Tuning a nanobody against a bacterial zinc transporter

The target is a bacterial zinc transporter, possibly just one domain of it. Its binding site is a helical surface where small nonpolar side chains lie among polar and charged ones.

Target sequence: MSEKSTIEKLQILLPHWVEHNNNHEAEFSKWAEAAGQAGEKSLAELLNKAVASMAATDAILKEALKLVGGPGKEHHHHHHHGHDHDHDHHHN

The binder is a nanobody of 116 residues, starting from this sequence: EVQLVESGGGLVQPGRSLTLSCAASGFTVSTNSMGWYRQAPGKQRELVAAIHGGGTLYADSVKGRFTISRDNAKNSIYLQMNSLRPEDTALYYCAAFIASTGDTYWGQGTQVTVSS

Co-folded model of the target and the binder:
Amino acid sequence: MSEKSTIEKLQILLPHWVEHNNNHEAEFSKWAEAAGQAGEKSLAELLNKAVASMAATDAILKEALKLVGGPGKEHHHHHHHGHDHDHDHHHN
Amino acid sequence: EVQLVESGGGLVQPGRSLTLSCAASGFTVSTNSMGWYRQAPGKQRELVAAIHGGGTLYADSVKGRFTISRDNAKNSIYLQMNSLRPEDTALYYCAAFIASTGDTYWGQGTQVTVSS
């Protein structure tokens, strides 16, 4: 059994973390809109600020992904989350 | 096709103001996160300001001096830069974070040089 190097692990983790962040951004954005409609302006602004902050964090993580040589084999597409169809994926 | 085109950079004296513009096409700025980043030679690109909906975020070094804004009718964002300092000298990039795809797009950059 071989273990993945730190770089190989990050090639898998970084795309996963960005995808997870995108899901939270979408959820926070929907709730910011709902809070605004409920008259809670300050809450809506904070939720929107959280979205802006997380998008900026995603940019940093994508730069880190470039430094490690791009995504690993398991995350070569825009995959939001797993409906497990086939975990033994080969491309090339 | 997503495009971001920055403009408004230039050479200015310390203490002066500039307004940067970023015209977007291929997506709607009002429903996505947008930001201004800057990169000085030999340094990493850093966040200057970001906007999503009614929420804004600023780097500590520019708070109180810079303002990000959005004009939905022109599908554009702006950066009003007041009280400019030599350390604000950098190539300024507009960035878009597309919510539906998770993709990030960058403009070509506009140079701001603050020098006596």

All structures and binding outcomes here are computed, and none has been measured. Numbering runs sequentially along each chain and follows no antibody scheme.

In the starting model, binder H52 in CDR2 hydrogen-bonds to target S29, while G102 and T104 in CDR3 bond to target K62. Binder L47, L57 and F97 rest along the target helix from S53 to A59. Each mutant is compared with the parent sequence, meaning the best design so far.

1. Following H52W/D103L/T104Y, how does the binder compare with the parent sequence? It is predicted to bind worse. In the parent, H52 bonds to target S29 and lies against N48, V51 and A52, while T104 bonds to target K62 and D103 only grazes it. Larger aromatic rings may disrupt these polar contacts, but the mutant cannot be placed reliably, and no single substitution can be blamed.

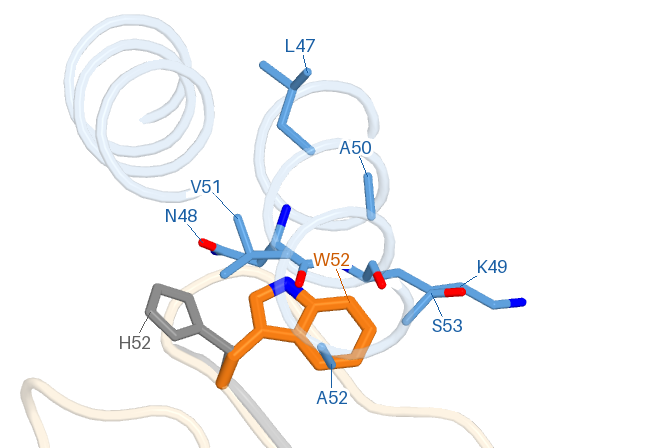
H52W is laid onto the parent's pose near target N48, V51 and A52, with the old side chain gray, the new one orange and target residues blue. Throughout, dashed lines are the polar contacts of just the one model drawn; the discussion ignores those that don't recur across predictions.

2. G102D: keep or toss, binding-wise? Either, as predicted binding is about the same, so the parent stays. The aspartate in CDR3 retains glycine's backbone hydrogen bond to target K62, adds a salt bridge to that lysine and bonds to target N22. Binder T104 loses its own bond to K62, which may cancel the gain.

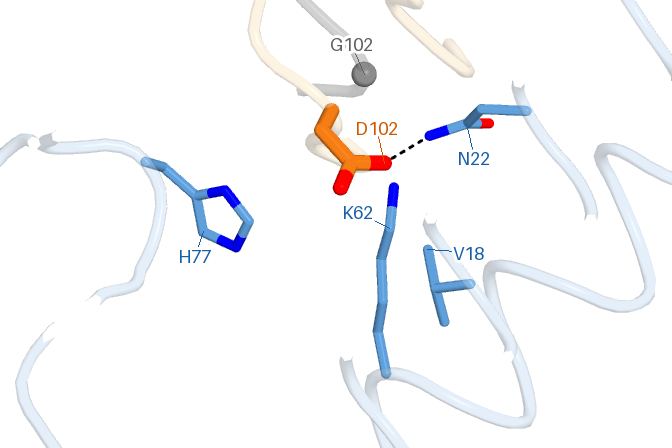
G102D is shown with target V18, N22, K62 and H77.

3. Does the S100E mutant bind the target less or more avidly than the parent sequence? About equally avidly, by prediction, and it is not carried forward. Neither serine nor glutamate at this CDR3 position makes lasting contact with the target, so the added charge probably has little to act on.

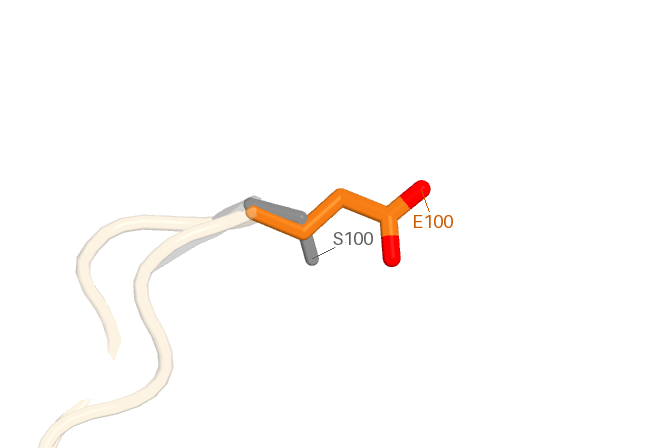
S100E is shown with the parent laid onto the new pose and no target residue near enough to draw.

4. Does G54L/T56N make this a better or a worse binder? A far worse one, the prediction says. In the parent's CDR2, G54 brushes target E45 and N48, and T56 brushes target K49. Leucine may crowd the helix, or the loop may suffer from the changed side chains, but the mutant has no dependable pose in which to check either idea.

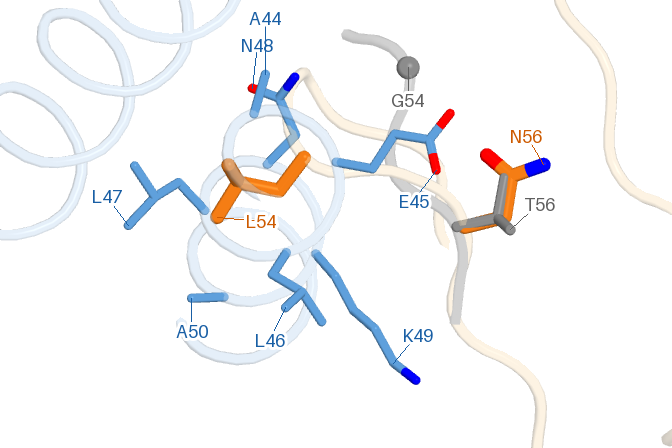
G54L/T56N is laid onto the parent's pose beside target E45, N48 and K49.

5. With H52L/F97M, how does binding compare with that of the parent sequence? It is computed to be comparable, and the parent stands. L52 keeps contact with target N48 but gives up histidine's bond to S29 and its contacts with V51 and A52. In CDR3, M97 meets target V51, whereas phenylalanine covers A55 and A59. The binder sits in a different pose, and the contacts do not explain why the losses cost so little.

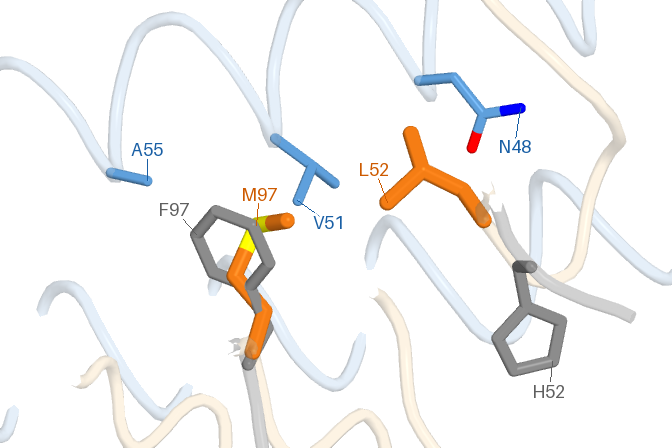
H52L/F97M is shown near target N48, V51 and A55, with the parent laid onto the new pose.

6. S33V/G54D: keep or toss? Keep; predicted binding improves, and this becomes the parent sequence. In CDR1, serine hardly reaches target V51, A52 and A55, whereas valine settles against this nonpolar patch. D54 turns glycine's faint contact into a hydrogen bond with target N48, though it also presses against the like-charged target E45. The gains seem to outweigh that repulsion and the lost contact between binder L47 and target A56, but neither substitution can be credited alone.

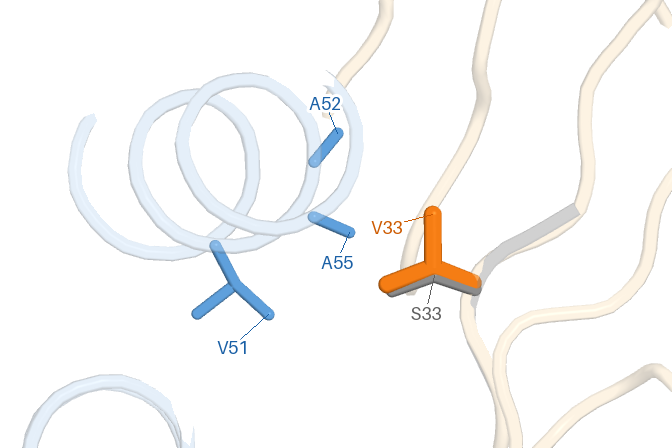
S33V is shown with target V51, A52 and A55, with the parent laid onto the new pose.

7. Does D54I/T56P/G102R bind less or more avidly than the parent sequence? Less avidly, according to the prediction. I54 touches target K41 in place of bonding to N48, and P56 loses a light contact with target K49. R102 leaves target K62 to bond with N22 and N23 and lie against A26. The pose shifts, bringing binder Y37 onto the target while binder V33 loses target A55 and binder H52 loses target S29 and V51. The new contacts apparently fail to repay the old ones.

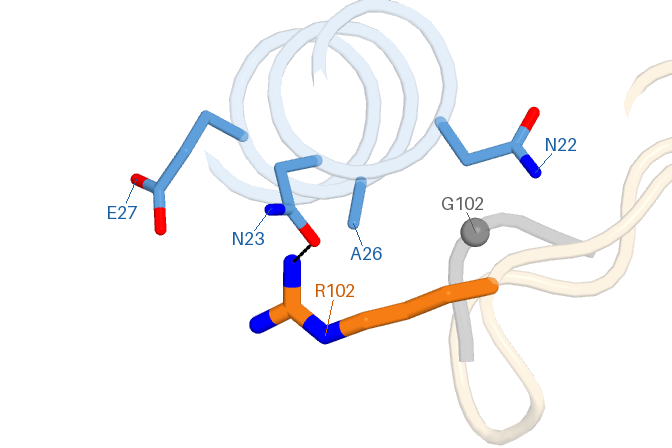
G102R is shown with target N22, N23, A26 and E27, with the parent laid onto the new pose.

8. Is the D54M/G102Y mutant a better or a worse binder? It is expected to be worse. Y102 keeps the backbone bond to target K62 and adds contact with E19 and N22. M54, however, only skims target E45 and N48, without aspartate's hydrogen bond. Losing that bond is a plausible cause, although the tyrosine may carry a cost too.

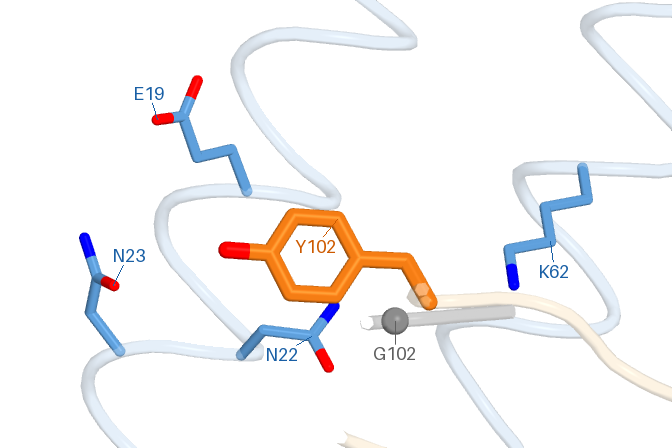
G102Y is shown with target E19, N22, N23 and K62.

9. After D54V/T56S, how does the binder compare with the parent sequence? Its modelled binding is worse. Serine at 56 grazes target K49 just as threonine does, while V54 leans on target E45 and makes no bond to N48. Removing the neighbouring like charge is evidently not enough to help here, which suggests that the hydrogen bond matters more.

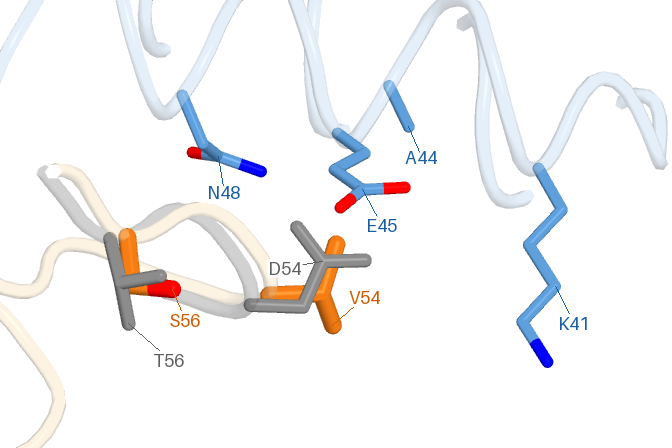
D54V/T56S is shown with target K41, A44, E45 and N48.

10. F97H: keep or toss, as far as binding goes? Keep; computed binding improves, and the mutant becomes the parent sequence. Phenylalanine offers nonpolar contact with target A55 and A59. Histidine still sets a ring against A55, but also meets target D58 and hydrogen-bonds to N22 and E25. In the binder's framework, Y37 gains contact with target A59 and L47 regains target A56. This substitution is made alone, so the gain is its own, probably because a polar ring suits the border between alanines and polar residues.

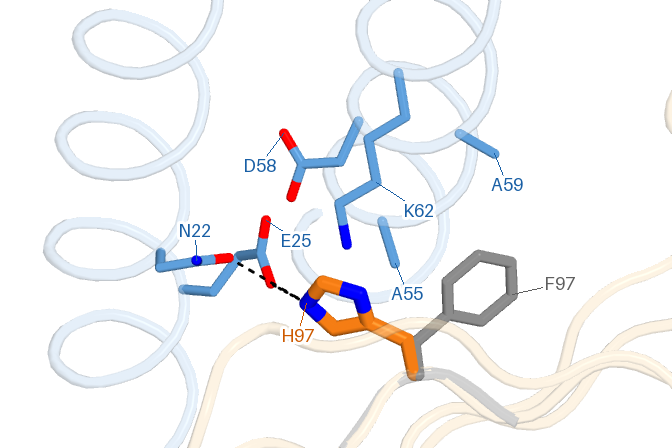
F97H is shown with target N22, E25, A55, D58, A59 and K62.

11. Does D54S/H97R hold the target less or more avidly than the parent sequence? About equally avidly in the prediction, so the parent is retained. S54 preserves the bond to target N48 without placing a negative charge by E45. R97 stays against target A55 and forms a salt bridge with E25, but loses histidine's bond to N22 and contact with D58. The substitutions may each be neutral or may offset one another.

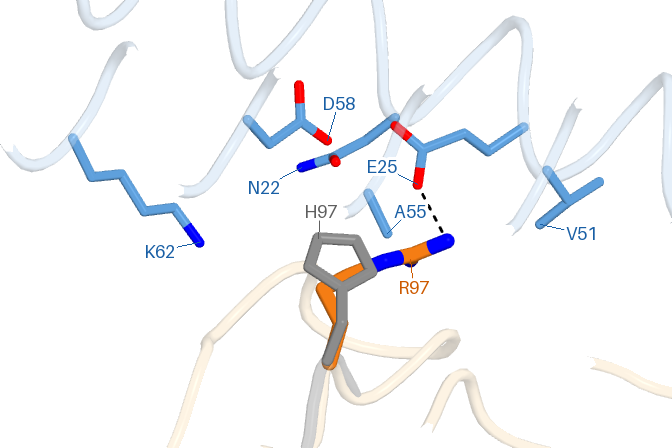
H97R is shown with target N22, E25, A55 and D58.

12. Does D54T/L57I/A99I give a better or a worse binder? A better one, as modelled, and it becomes the parent sequence. T54 keeps the bond to target N48 and removes the like charge near E45. In CDR2, I57 retains leucine's contacts with target K49 and S53 and adds A52. In CDR3, where alanine has no stable contact, I99 rests on target A26 and bonds through its backbone to N22. Each change looks helpful, but their shares cannot be separated.

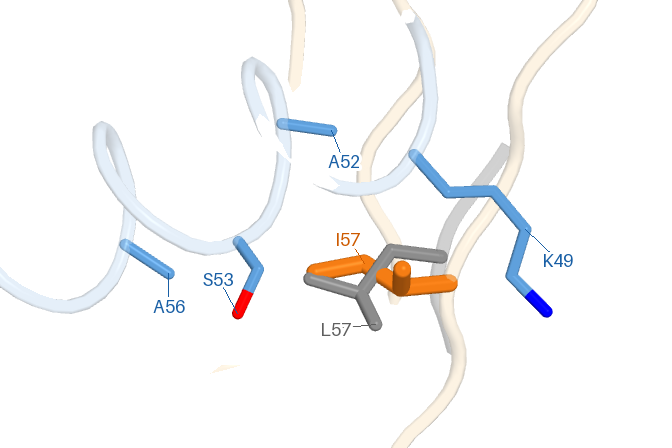
L57I is shown with target K49, A52, S53 and A56.

13. Following T54K/I98Q/I99D, how does the binder measure up to the parent sequence? It is predicted to bind far worse. In the parent, T54 bonds to target N48, I98 lightly touches target N22, and I99 engages target N22 and A26. Lysine may be too long to replace threonine, and aspartate would bring a negative charge near target E25. Both ideas are tentative, since the model finds no trustworthy placement for this mutant.

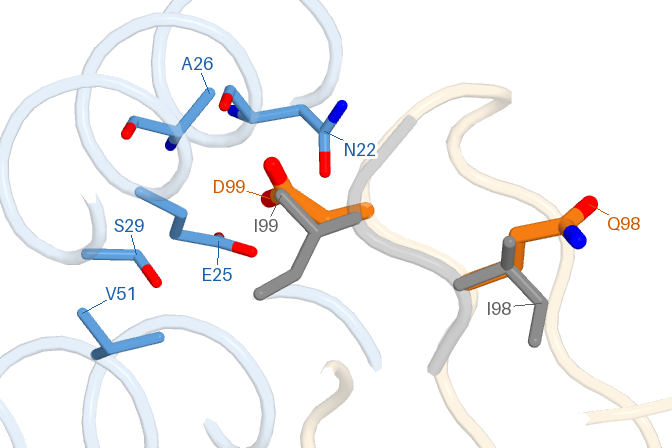
I98Q/I99D is laid onto the parent's pose near target N22, E25, A26 and S29.

14. G53L: keep or toss? Toss; predicted binding worsens. Glycine in CDR2 scarcely meets target N48, while leucine lies against it, so the contacts alone do not explain the decline. The loop may need glycine's small size or backbone freedom between binder H52 and T54.

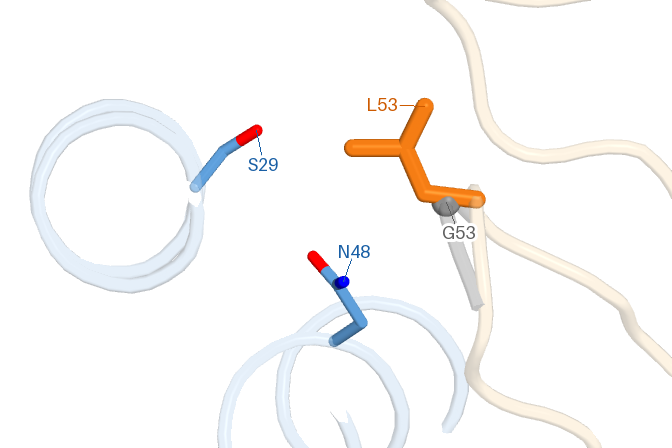
G53L is shown with target S29 and N48.

15. Does T54H/I57V/H97R bind less or more avidly than the parent sequence? Far less avidly, by computation. H54 loses threonine's bond to target N48, while V57 touches the same residues as isoleucine. R97 trades histidine's hydrogen bonds to target N22 and E25 for salt bridges with E25 and D58, and binder G102 loses its backbone bond to target K62. Since arginine is tolerated alongside S54 in mutant 11, suspicion falls on H54 or on the combination.

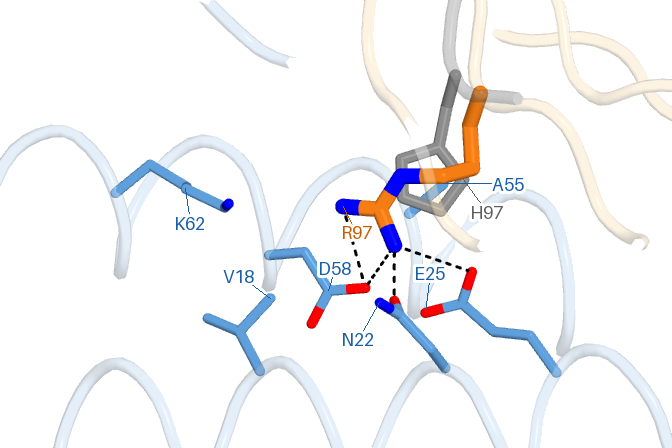
H97R is shown with target V18, N22, E25, A55, D58 and K62.

16. Does H52K/T54Q/I99T turn this into a better or a worse binder? A worse one, in the prediction. K52 stays against target N48 and V51, but bonds to N48 where histidine bonds to S29. Q54 loses threonine's bond and only brushes target E45 and N48. T99 keeps the backbone bond to target N22 and the contact with A26, and also meets E25. The CDR2 changes therefore seem the likelier cause.

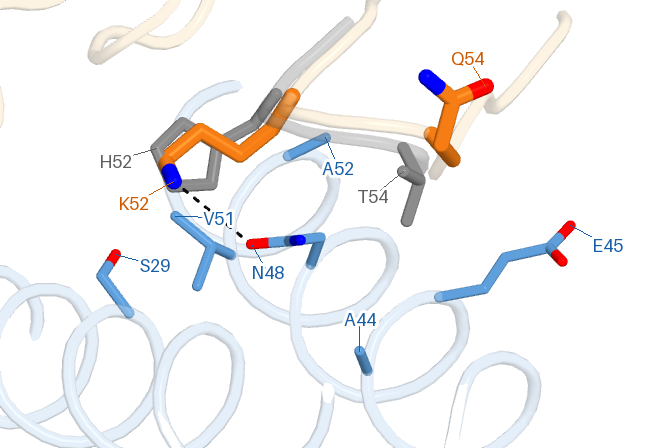
H52K/T54Q is shown with target S29, E45, N48 and V51.

The best design overall is mutant 12, which differs from the start by S33V/G54T/L57I/F97H/A99I. It is predicted to bind far better than the starting design, and its interface is modelled with moderate confidence.

Final sequence: EVQLVESGGGLVQPGRSLTLSCAASGFTVSTNVMGWYRQAPGKQRELVAAIHGTGTIYADSVKGRFTISRDNAKNSIYLQMNSLRPEDTALYYCAAHIISTGDTYWGQGTQVTVSS

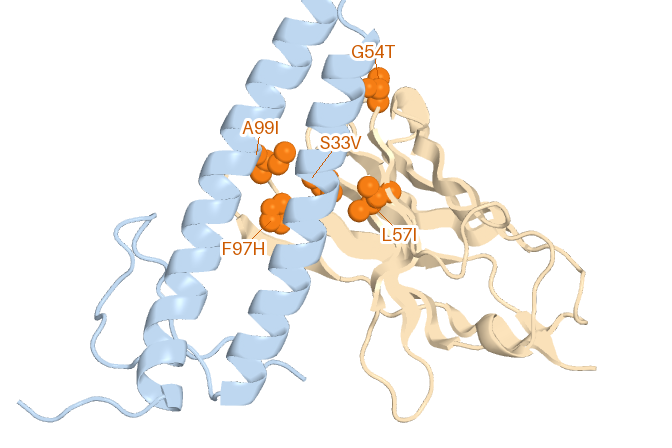
The whole final complex is shown with the target pale blue, the binder pale orange and the side chains that differ from the start as orange spheres.

The predictions favor a binder that covers the target's alanine-rich surface with aliphatic side chains and hydrogen-bonds to the polar residues around it. Binder V33 covers target A52 and A55, I57 covers target K49, A52 and S53, and I99 covers target A26, although each arrives together with other substitutions. Framework Y37 and L47 extend this surface to target A59 and A56.

Among the polar contacts, the clearest preference is for histidine over phenylalanine at binder position 97, where it reaches target N22 and E25. Binder position 54 appears to want a short side chain that bonds to target N48, such as threonine, serine or aspartate. Every mutant with a nonpolar or larger residue there fares worse, though none changes that position alone. The favored design also keeps H52 bonded to target S29, and G102 and T104 bonded to target K62.

The predictions argue against leucine in place of binder G53 and, less directly, against bulky replacements for G102. Added salt bridges bring no net predicted gain in these mutants, where they come with the loss of existing hydrogen bonds.